Mutating an antibody Fv against an AsnC family regulator

The target is an AsnC family transcriptional regulator from Pseudodonghicola: MSTCVFIQLRCKPGTTYRVAEKIALREIHSELYSTSGEYDLLMKVYIPESEDVGKYINDHLLDIEGIERSMTTMTYKVF

The starting Fv, with its heavy chain (HC) and light chain (LC) each numbered sequentially, is: VH: QVQLVQSGGGVVQPGRSLKLSCLASGYTSDDFYMNWVKQRPGRGLEWIGRILVKDDYLHYNQDFKDRFTISRDKSKNTLYLQMNSLRPEDTAVYYCARSTPFYFDDWGQGTLVTVSS VL: DIQMTQSPSTLSASVGDRVTITCKASENSVMALSWYQQKPGKAPKLLIYGASRLQTGVPSRFSGSGSGTDFTLTISSLQPDDFATYYCGQEYGFLFTFGQGTKVEVK

Predicted structure:
């Protein structure tokens, strides 16, 4: 069973493409986009329900150099 | 620095099978994909699928998934394309290529497969 | 399902001309847009990645631009070595799609 979350990432200037490549190689996202505004990347991830969401993200994503900030949005219902 | 040397092509009758090989050397890490790309004579490029070298995770173009299988022998650093139930429209040059998630940066020399009776 | 539309299909040009080739993607993926050059009997060669980033060893007369769904490859002053077929390519949703190709030939 998995929980769907959306993760927005702010990247160090000039690093967004490299960060996106490293995320893609982790193959844990279902969708990954570049975005405008306060954040540079938006990703959709299904996280196993047995996992702590915060720890999962930290263990699988935030060790990538170039990520300055992350924001996780939990989902309630798919329409 | 990466070298991709292909083999295994040839002339084959419709309905038969063929296995293509791509020997890779010069790797410094396993954080990349190996791909197969088809090019029919006088036509454009068509991506078949890829395998992530570090854990053998696969992605396929749906048009090829039912007849073509990508696999790898890690001990030999060799990528394979198994082609089954071959048809005349499978006549093409087949390339192996190394890629990031987003683009192809190294290509093999190509292997010609001809399917005719 | 991604579609890549390249234009023109064939382009006749002379050495020294400025050449522009366009590629239109059905989905926005500026990070995964790349350009390739292919000569007869040879494998494709990467020119541009990330829409505008020049691959090492590629002459500076080649440049790429664009965002959203519309992208261009420009050769500022065509050289004899540049007569070839050019393809754009895009990754979206773990699938790669190539444009139909643009043949640049002598006129």
């Amino acid at each position: 069973m998995s929980t769907c979350v959306f993760i927005q990432l702010r990247c160090k200037p000039g690093t967004t493409y490299r960060v996106a490549e490293k995320i893609a190689l982790r193959e844990i996202h279902s969708e990954l986009y570049s975005t405008s505004g306060e954040y540079d990347l938006l990703m959709k991830v299904y996280i196993p329900e047995s996992e702590d969401v915060g720890k999962y993200i930290n263990d699988h994503l935030l060790d990538i150099e170039g990520i300055e900030r992350s924001m996780t949005t939990m989902t309630y219902k798919v329409f | 620095q990466v070298q991709l040397v292909q083999s295994g092509g040839g002339v084959v009758q419709p309905g038969r099978s063929l296995k293509l090989s791509c020997l890779a050397s010069g790797y410094t890490s396993d954080d990349f994909y190996m791909n197969w790309v088809k090019q029919r004579p006088g036509r454009g490029l068509e991506w078949i699928g890829r395998i992530l070298v570090k854990d053998d995770y696969l992605h396929y173009n749906q048009d090829f998934k039912d007849r073509f299988t990508i696999s790898r022998d890690k001990s030999k650093n060799t990528l394979y394309l198994q082609m089954n139930s071959l048809r005349p429209e499978d006549t093409a040059v087949y390339y192996c290529a190394r890629s990031t998630p987003f683009y192809f940066d190294d290509w093999g020399q190509g292997t010609l497969v001809t399917v005719s009776s | 399902d991604i579609q890549m539309t390249q234009s023109p299909s064939t382009l006749s040009a002379s050495v020294g001309d400025r050449v522009t080739i366009t590629c239109k993607a059905s989905e926005n993926s500026v990070m995964a847009l790349s350009w390739y050059q292919q000569k007869p009997g040879k494998a494709p060669k990467l020119l541009i990645y990330g829409a505008s980033r020049l691959q090492t060893g590629v002459p500076s007369r080649f440049s790429g631009s664009g965002s959203g769904t519309d992208f261009t490859l420009t050769i500022s002053s065509l050289q004899p070595d540049d007569f070839a077929t050019y393809y754009c390519g895009q990754e979206y949703g773990f699938l790669f799609t190539f444009g139909q190709g643009t043949k640049v030939e002598v006129k």

Every structure and every effect on binding described here comes from prediction, with nothing measured.

What does LC M31→V do to the starting design? Computed binding goes down. The methionine in CDR-L1 lies against target Y17, A20, S34 and L41, and its backbone hydrogen bonds to Y17. With valine, no reliable bound arrangement emerges, perhaps because the short, branched side chain cannot reach across this patch.

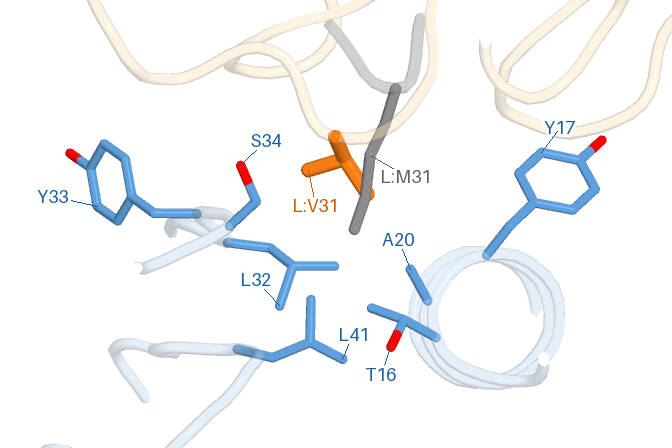
LC M31→V near target Y17, A20, S34 and L41, with the old side chain gray, the new one orange and target residues blue. The close-ups each come from a single predicted structure, whose polar contacts are dashed; a bond that most other predictions lack is treated as absent in the text.

How does HC F102→Y fare in CDR-H3? The mutant is a poorer predicted binder, and the starting Fv remains the working design. Phenylalanine rests on a target helix at Y17, A20, E21 and A24. The mutant cannot be placed with confidence, so it is only an inference that the added hydroxyl lacks room or a polar partner.

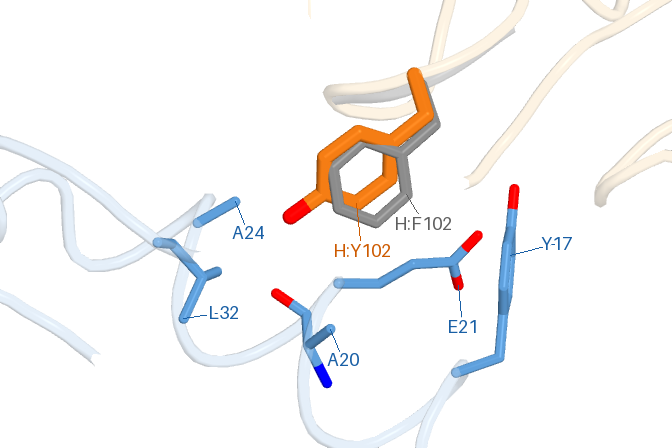
HC F102→Y, overlaid on the earlier pose, with target Y17, A20, E21 and A24.

What happens with LC R53→F in CDR-L2? This mutant ranks higher and becomes the working design. Both side chains lie against target Y17, so the contacts alone do not explain the gain. An uncharged aromatic ring may be a better neighbor for tyrosine here than a flexible, charged arginine.

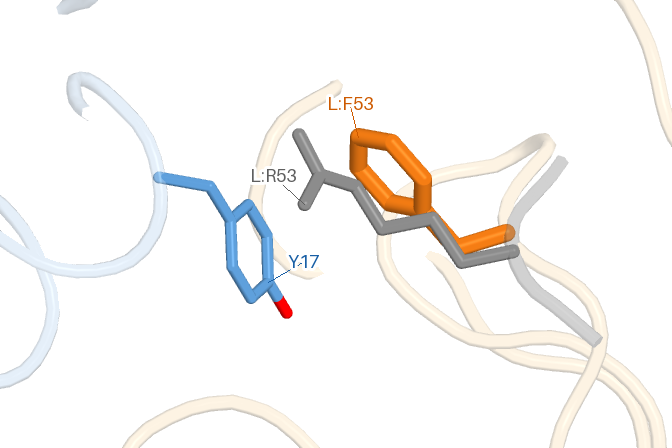
LC R53→F beside target Y17.

What is the effect of HC Y103→H in CDR-H3? The mutant is predicted to bind more tightly, and the mutation is carried forward. Histidine keeps the contact with target Y17 and adds a hydrogen bond to it. HC T100 also gains a hydrogen bond to target E21 and LC Y49 meets target R18, while the LC M31 backbone loses its bond to Y17. The smaller, polar ring seems to let the loop settle more favorably against the helix.

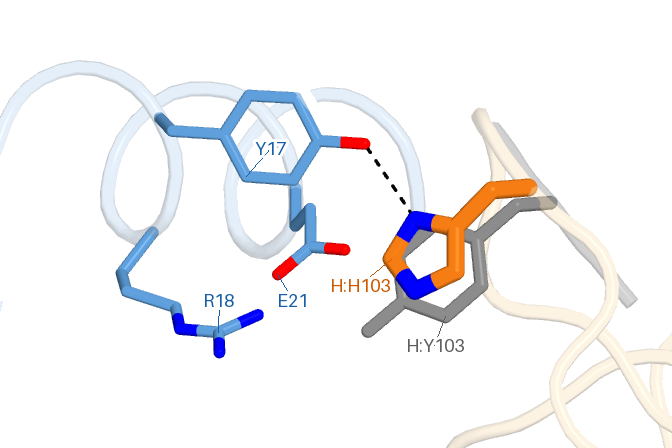
HC Y103→H with target Y17, R18 and E21.

Where does HC L52→I rank? It ranks lower than the working design. Leucine in CDR-H2 leans on target E27, whereas isoleucine meets target L25 instead. HC H59 gains a hydrogen bond to E27, but LC Y49 loses its contact and hydrogen bond with target R18. The two side chains are the same size, so shape probably matters here.

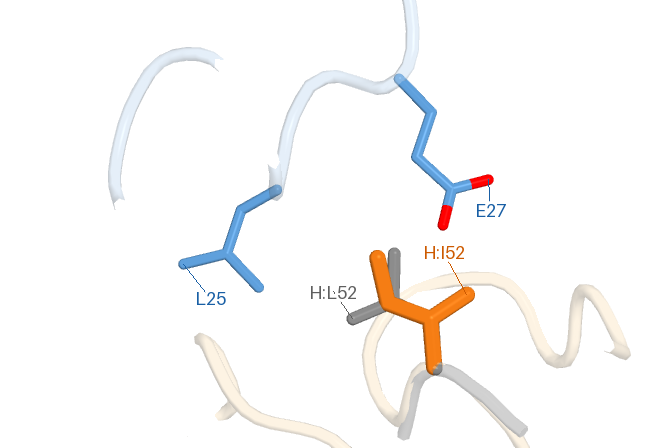
HC L52→I with target L25 and E27.

What comes of LC M31→F? Computed binding is about unchanged, and the mutation is not kept. In the working design, methionine now only grazes target A20, Y33 and S34. Phenylalanine makes fuller contact with target Y17, A20, S34 and L41, and HC H59 hydrogen bonds to target E27. The site appears to accept a large ring, though the added contact brings no clear advantage.

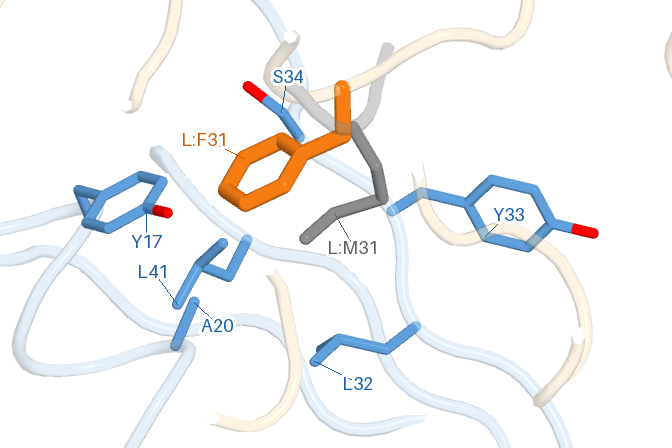
LC M31→F with target Y17, A20, S34 and L41.

How do HC Y33→H, HC L52→F and LC Y49→F perform together? The mutant is inferior by the score. HC Y33 in CDR-H1 rests on target L25 and hydrogen bonds to target E27, but histidine hardly reaches either. HC F52 contacts L25 in place of E27. LC F49, in the framework, stays on target Y17 but lacks the hydroxyl and loses target R18. HC H59 and LC F94 pick up E27, while HC K54 loses its hydrogen bond to the L25 backbone. This mutant alone cannot apportion the blame.

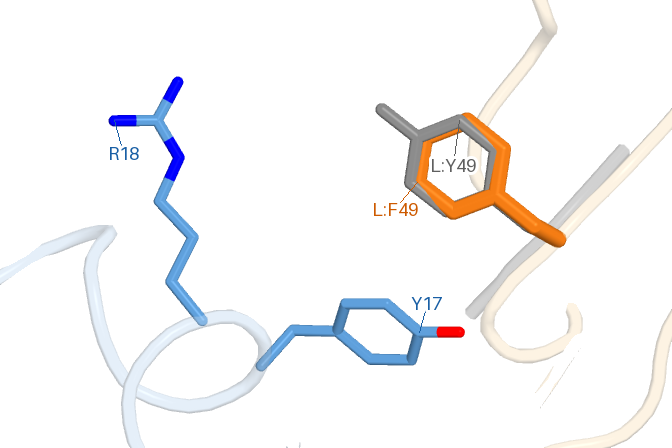
LC Y49→F with target Y17 and R18.

What does LC G93→N do in CDR-L3? The ranking stays about level, and the working design is retained. Glycine has no consistent contact, and asparagine merely brushes target S30, which suggests a position at the rim of the interface. LC Y49 loses its packing against target R18 without an evident cost.

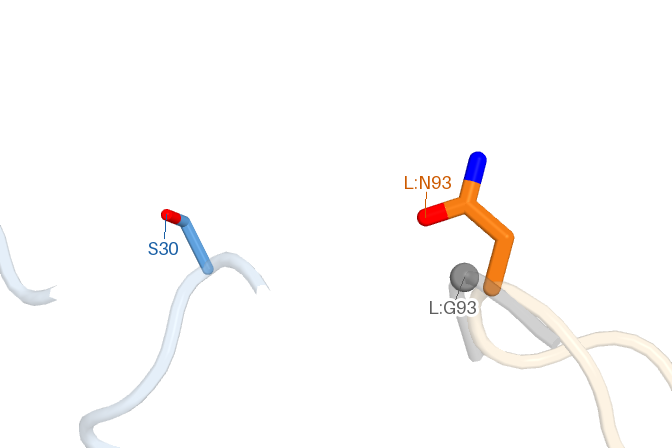
LC G93→N near target S30.

What about HC Y33→H on its own? The mutant is predicted to bind more weakly. Histidine again keeps only faint contact with target L25 and E27, giving up tyrosine's hydrogen bond to E27. The HC K54 bond to the L25 backbone and the LC Y49 contacts with target R18 also disappear. Tyrosine's longer reach probably matters, and its loss could account for part of the earlier triple mutant's decline.

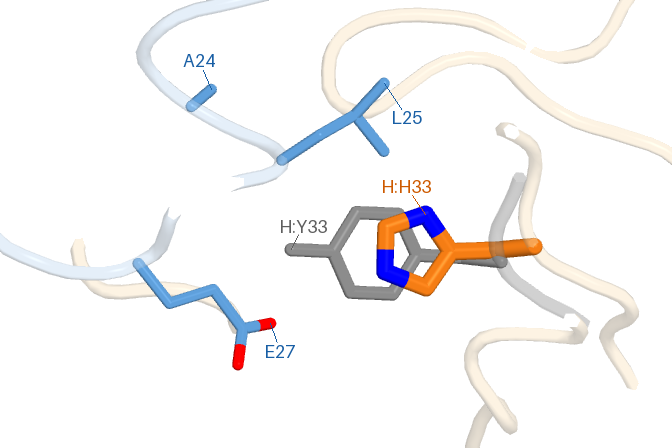
HC Y33→H with target A24, L25 and E27.

How does LC V30→P compare in CDR-L1? It is roughly equal by the score and is not adopted. Valine and proline both just skim target S34. HC Y33 and LC F94 gain packing against target E27, while LC Y49 lets go of target R18. The loop seems to tolerate a rigid residue at this marginal position.

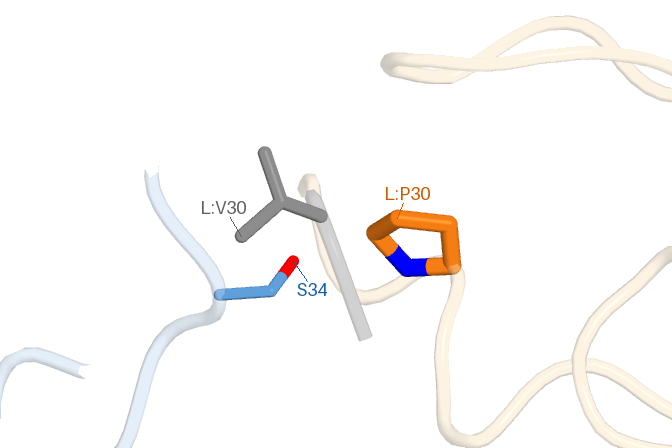
LC V30→P near target S34, with the old binder overlaid on the new pose.

What follows from HC D31→V in CDR-H1? Computed binding goes down sharply. Aspartate makes only slight contact with target L25, and valine sits more firmly against it, but HC K54 loses its bond to the L25 backbone and LC Y49 loses target R18. Those losses hardly explain so large a drop. Aspartate may help by staying hydrated or by supporting the loop's shape.

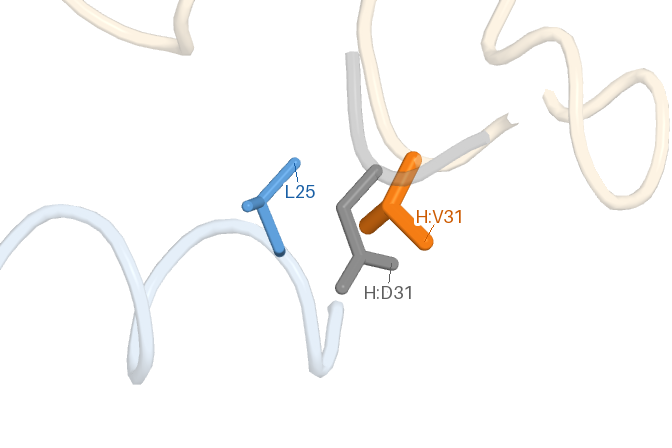
HC D31→V beside target L25.

What is the result of combining HC H103→Y, LC F53→M and LC G93→K? The mutant is a poorer predicted binder. HC Y103 and LC M53 both still touch target Y17, but histidine's hydrogen bond is gone, as are the HC T100 bond to target E21 and the LC Y49 packing on target R18. LC K93 forms a new salt bridge with target E31. Reversing the earlier histidine gain plausibly contributes to the decline, though the separate effects are unresolved.

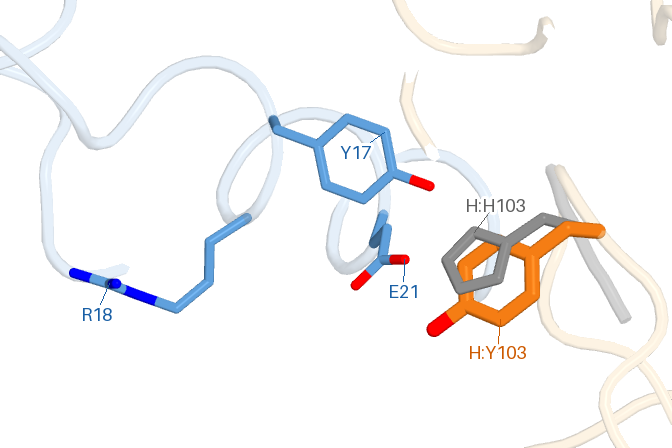
HC H103→Y with target Y17, R18 and E21.

How does a mutant with HC Y57→N, HC P101→R and LC Y49→D rank? It ranks far lower, and no dependable complex is modelled. In the working design, HC Y57 lies on target E27, HC P101 on target E21, A24 and L25, and LC Y49 on target Y17 and R18. Replacing these rings with polar or charged side chains may remove too much packing, but no single mutation can be held responsible.

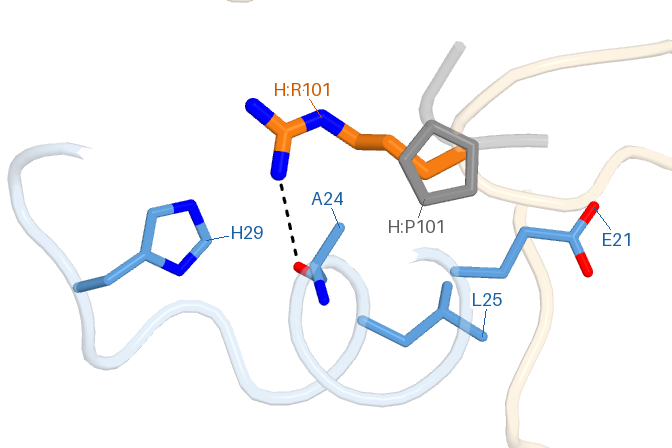
HC P101→R with target E21, A24, L25 and H29.

What do HC P101→Q, LC M31→S and LC F94→I do together? The mutant is predicted to bind much more weakly, and its position on the target is uncertain. It gives up the proline against the target helix, shortens LC residue 31 and removes the CDR-L3 ring that meets target H29. Both mutants lacking HC P101 fare very poorly, which suggests that the proline matters, although each carries other mutations.

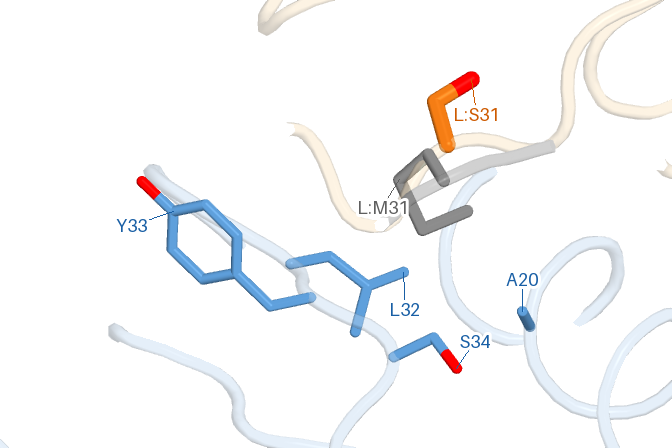
LC M31→S, overlaid on the earlier pose, with target A20, L32, Y33 and S34.

What happens when HC D55→T, HC Y57→R and LC M31→F are combined? The mutant is superior by the score and becomes the working design. In CDR-H2, HC R57 keeps tyrosine's contact with target E27 and adds a salt bridge, while HC T55 lightly touches E27 where aspartate had no stable contact. LC F31 spreads over target A20, L32, Y33, S34 and L41. HC H59 and LC F94 also engage E27, and HC K54 loses its bond to the target L25 backbone. Since LC M31→F alone made little difference, a more positive charge near E27 is a plausible cause, but neither HC mutation is tested separately.

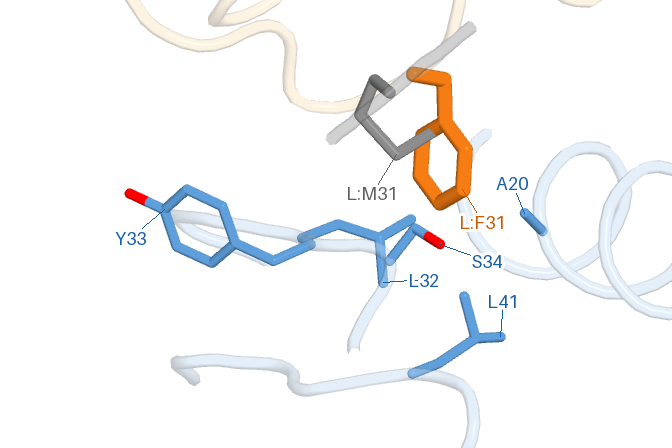
LC M31→F with target A20, L32, Y33, S34 and L41.

The best design overall carries HC D55→T, HC Y57→R, HC Y103→H, LC M31→F and LC R53→F. It is a far better predicted binder than the starting Fv, with a moderately confident modelled interface. Its sequence is: VH: QVQLVQSGGGVVQPGRSLKLSCLASGYTSDDFYMNWVKQRPGRGLEWIGRILVKTDRLHYNQDFKDRFTISRDKSKNTLYLQMNSLRPEDTAVYYCARSTPFHFDDWGQGTLVTVSS VL: DIQMTQSPSTLSASVGDRVTITCKASENSVFALSWYQQKPGKAPKLLIYGASFLQTGVPSRFSGSGSGTDFTLTISSLQPDDFATYYCGQEYGFLFTFGQGTKVEVK

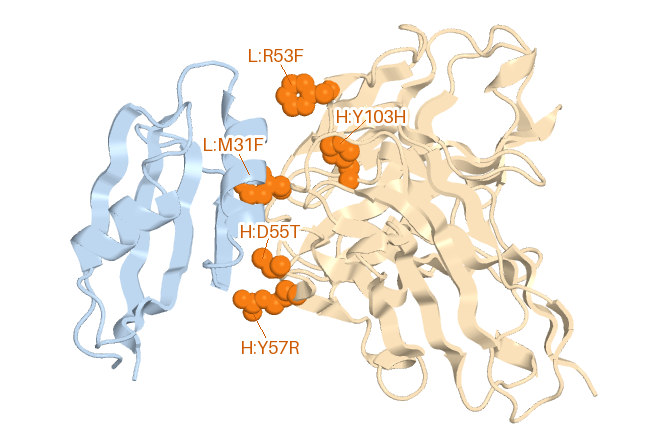
The final complex, with the target pale blue, the binder pale orange and side chains that differ from the start as orange spheres.

The predictions favor rings against the target helix running from Y17 to L25. Target Y17 suits LC F53 and the hydrogen-bonding HC H103, with LC Y49 alongside. HC P101 and HC F102 cover the rest of that face, and HC T100 bonds to target E21. Around target E27, the models favor hydrogen bond donors and positive charge, supplied by HC Y33, HC H59 and HC R57, with HC L52 and LC F94 packing nearby. The neighboring target strands accept a long or aromatic hydrophobic side chain at LC 31.

The same predictions argue against a short side chain at LC 31, tyrosine at HC 102, histidine at HC 33, isoleucine at HC 52, valine at HC 31 and, less certainly, replacing HC P101. LC 30 and LC 93 tolerate the single mutations tried without gaining from them, and added contact alone does not guarantee better computed binding.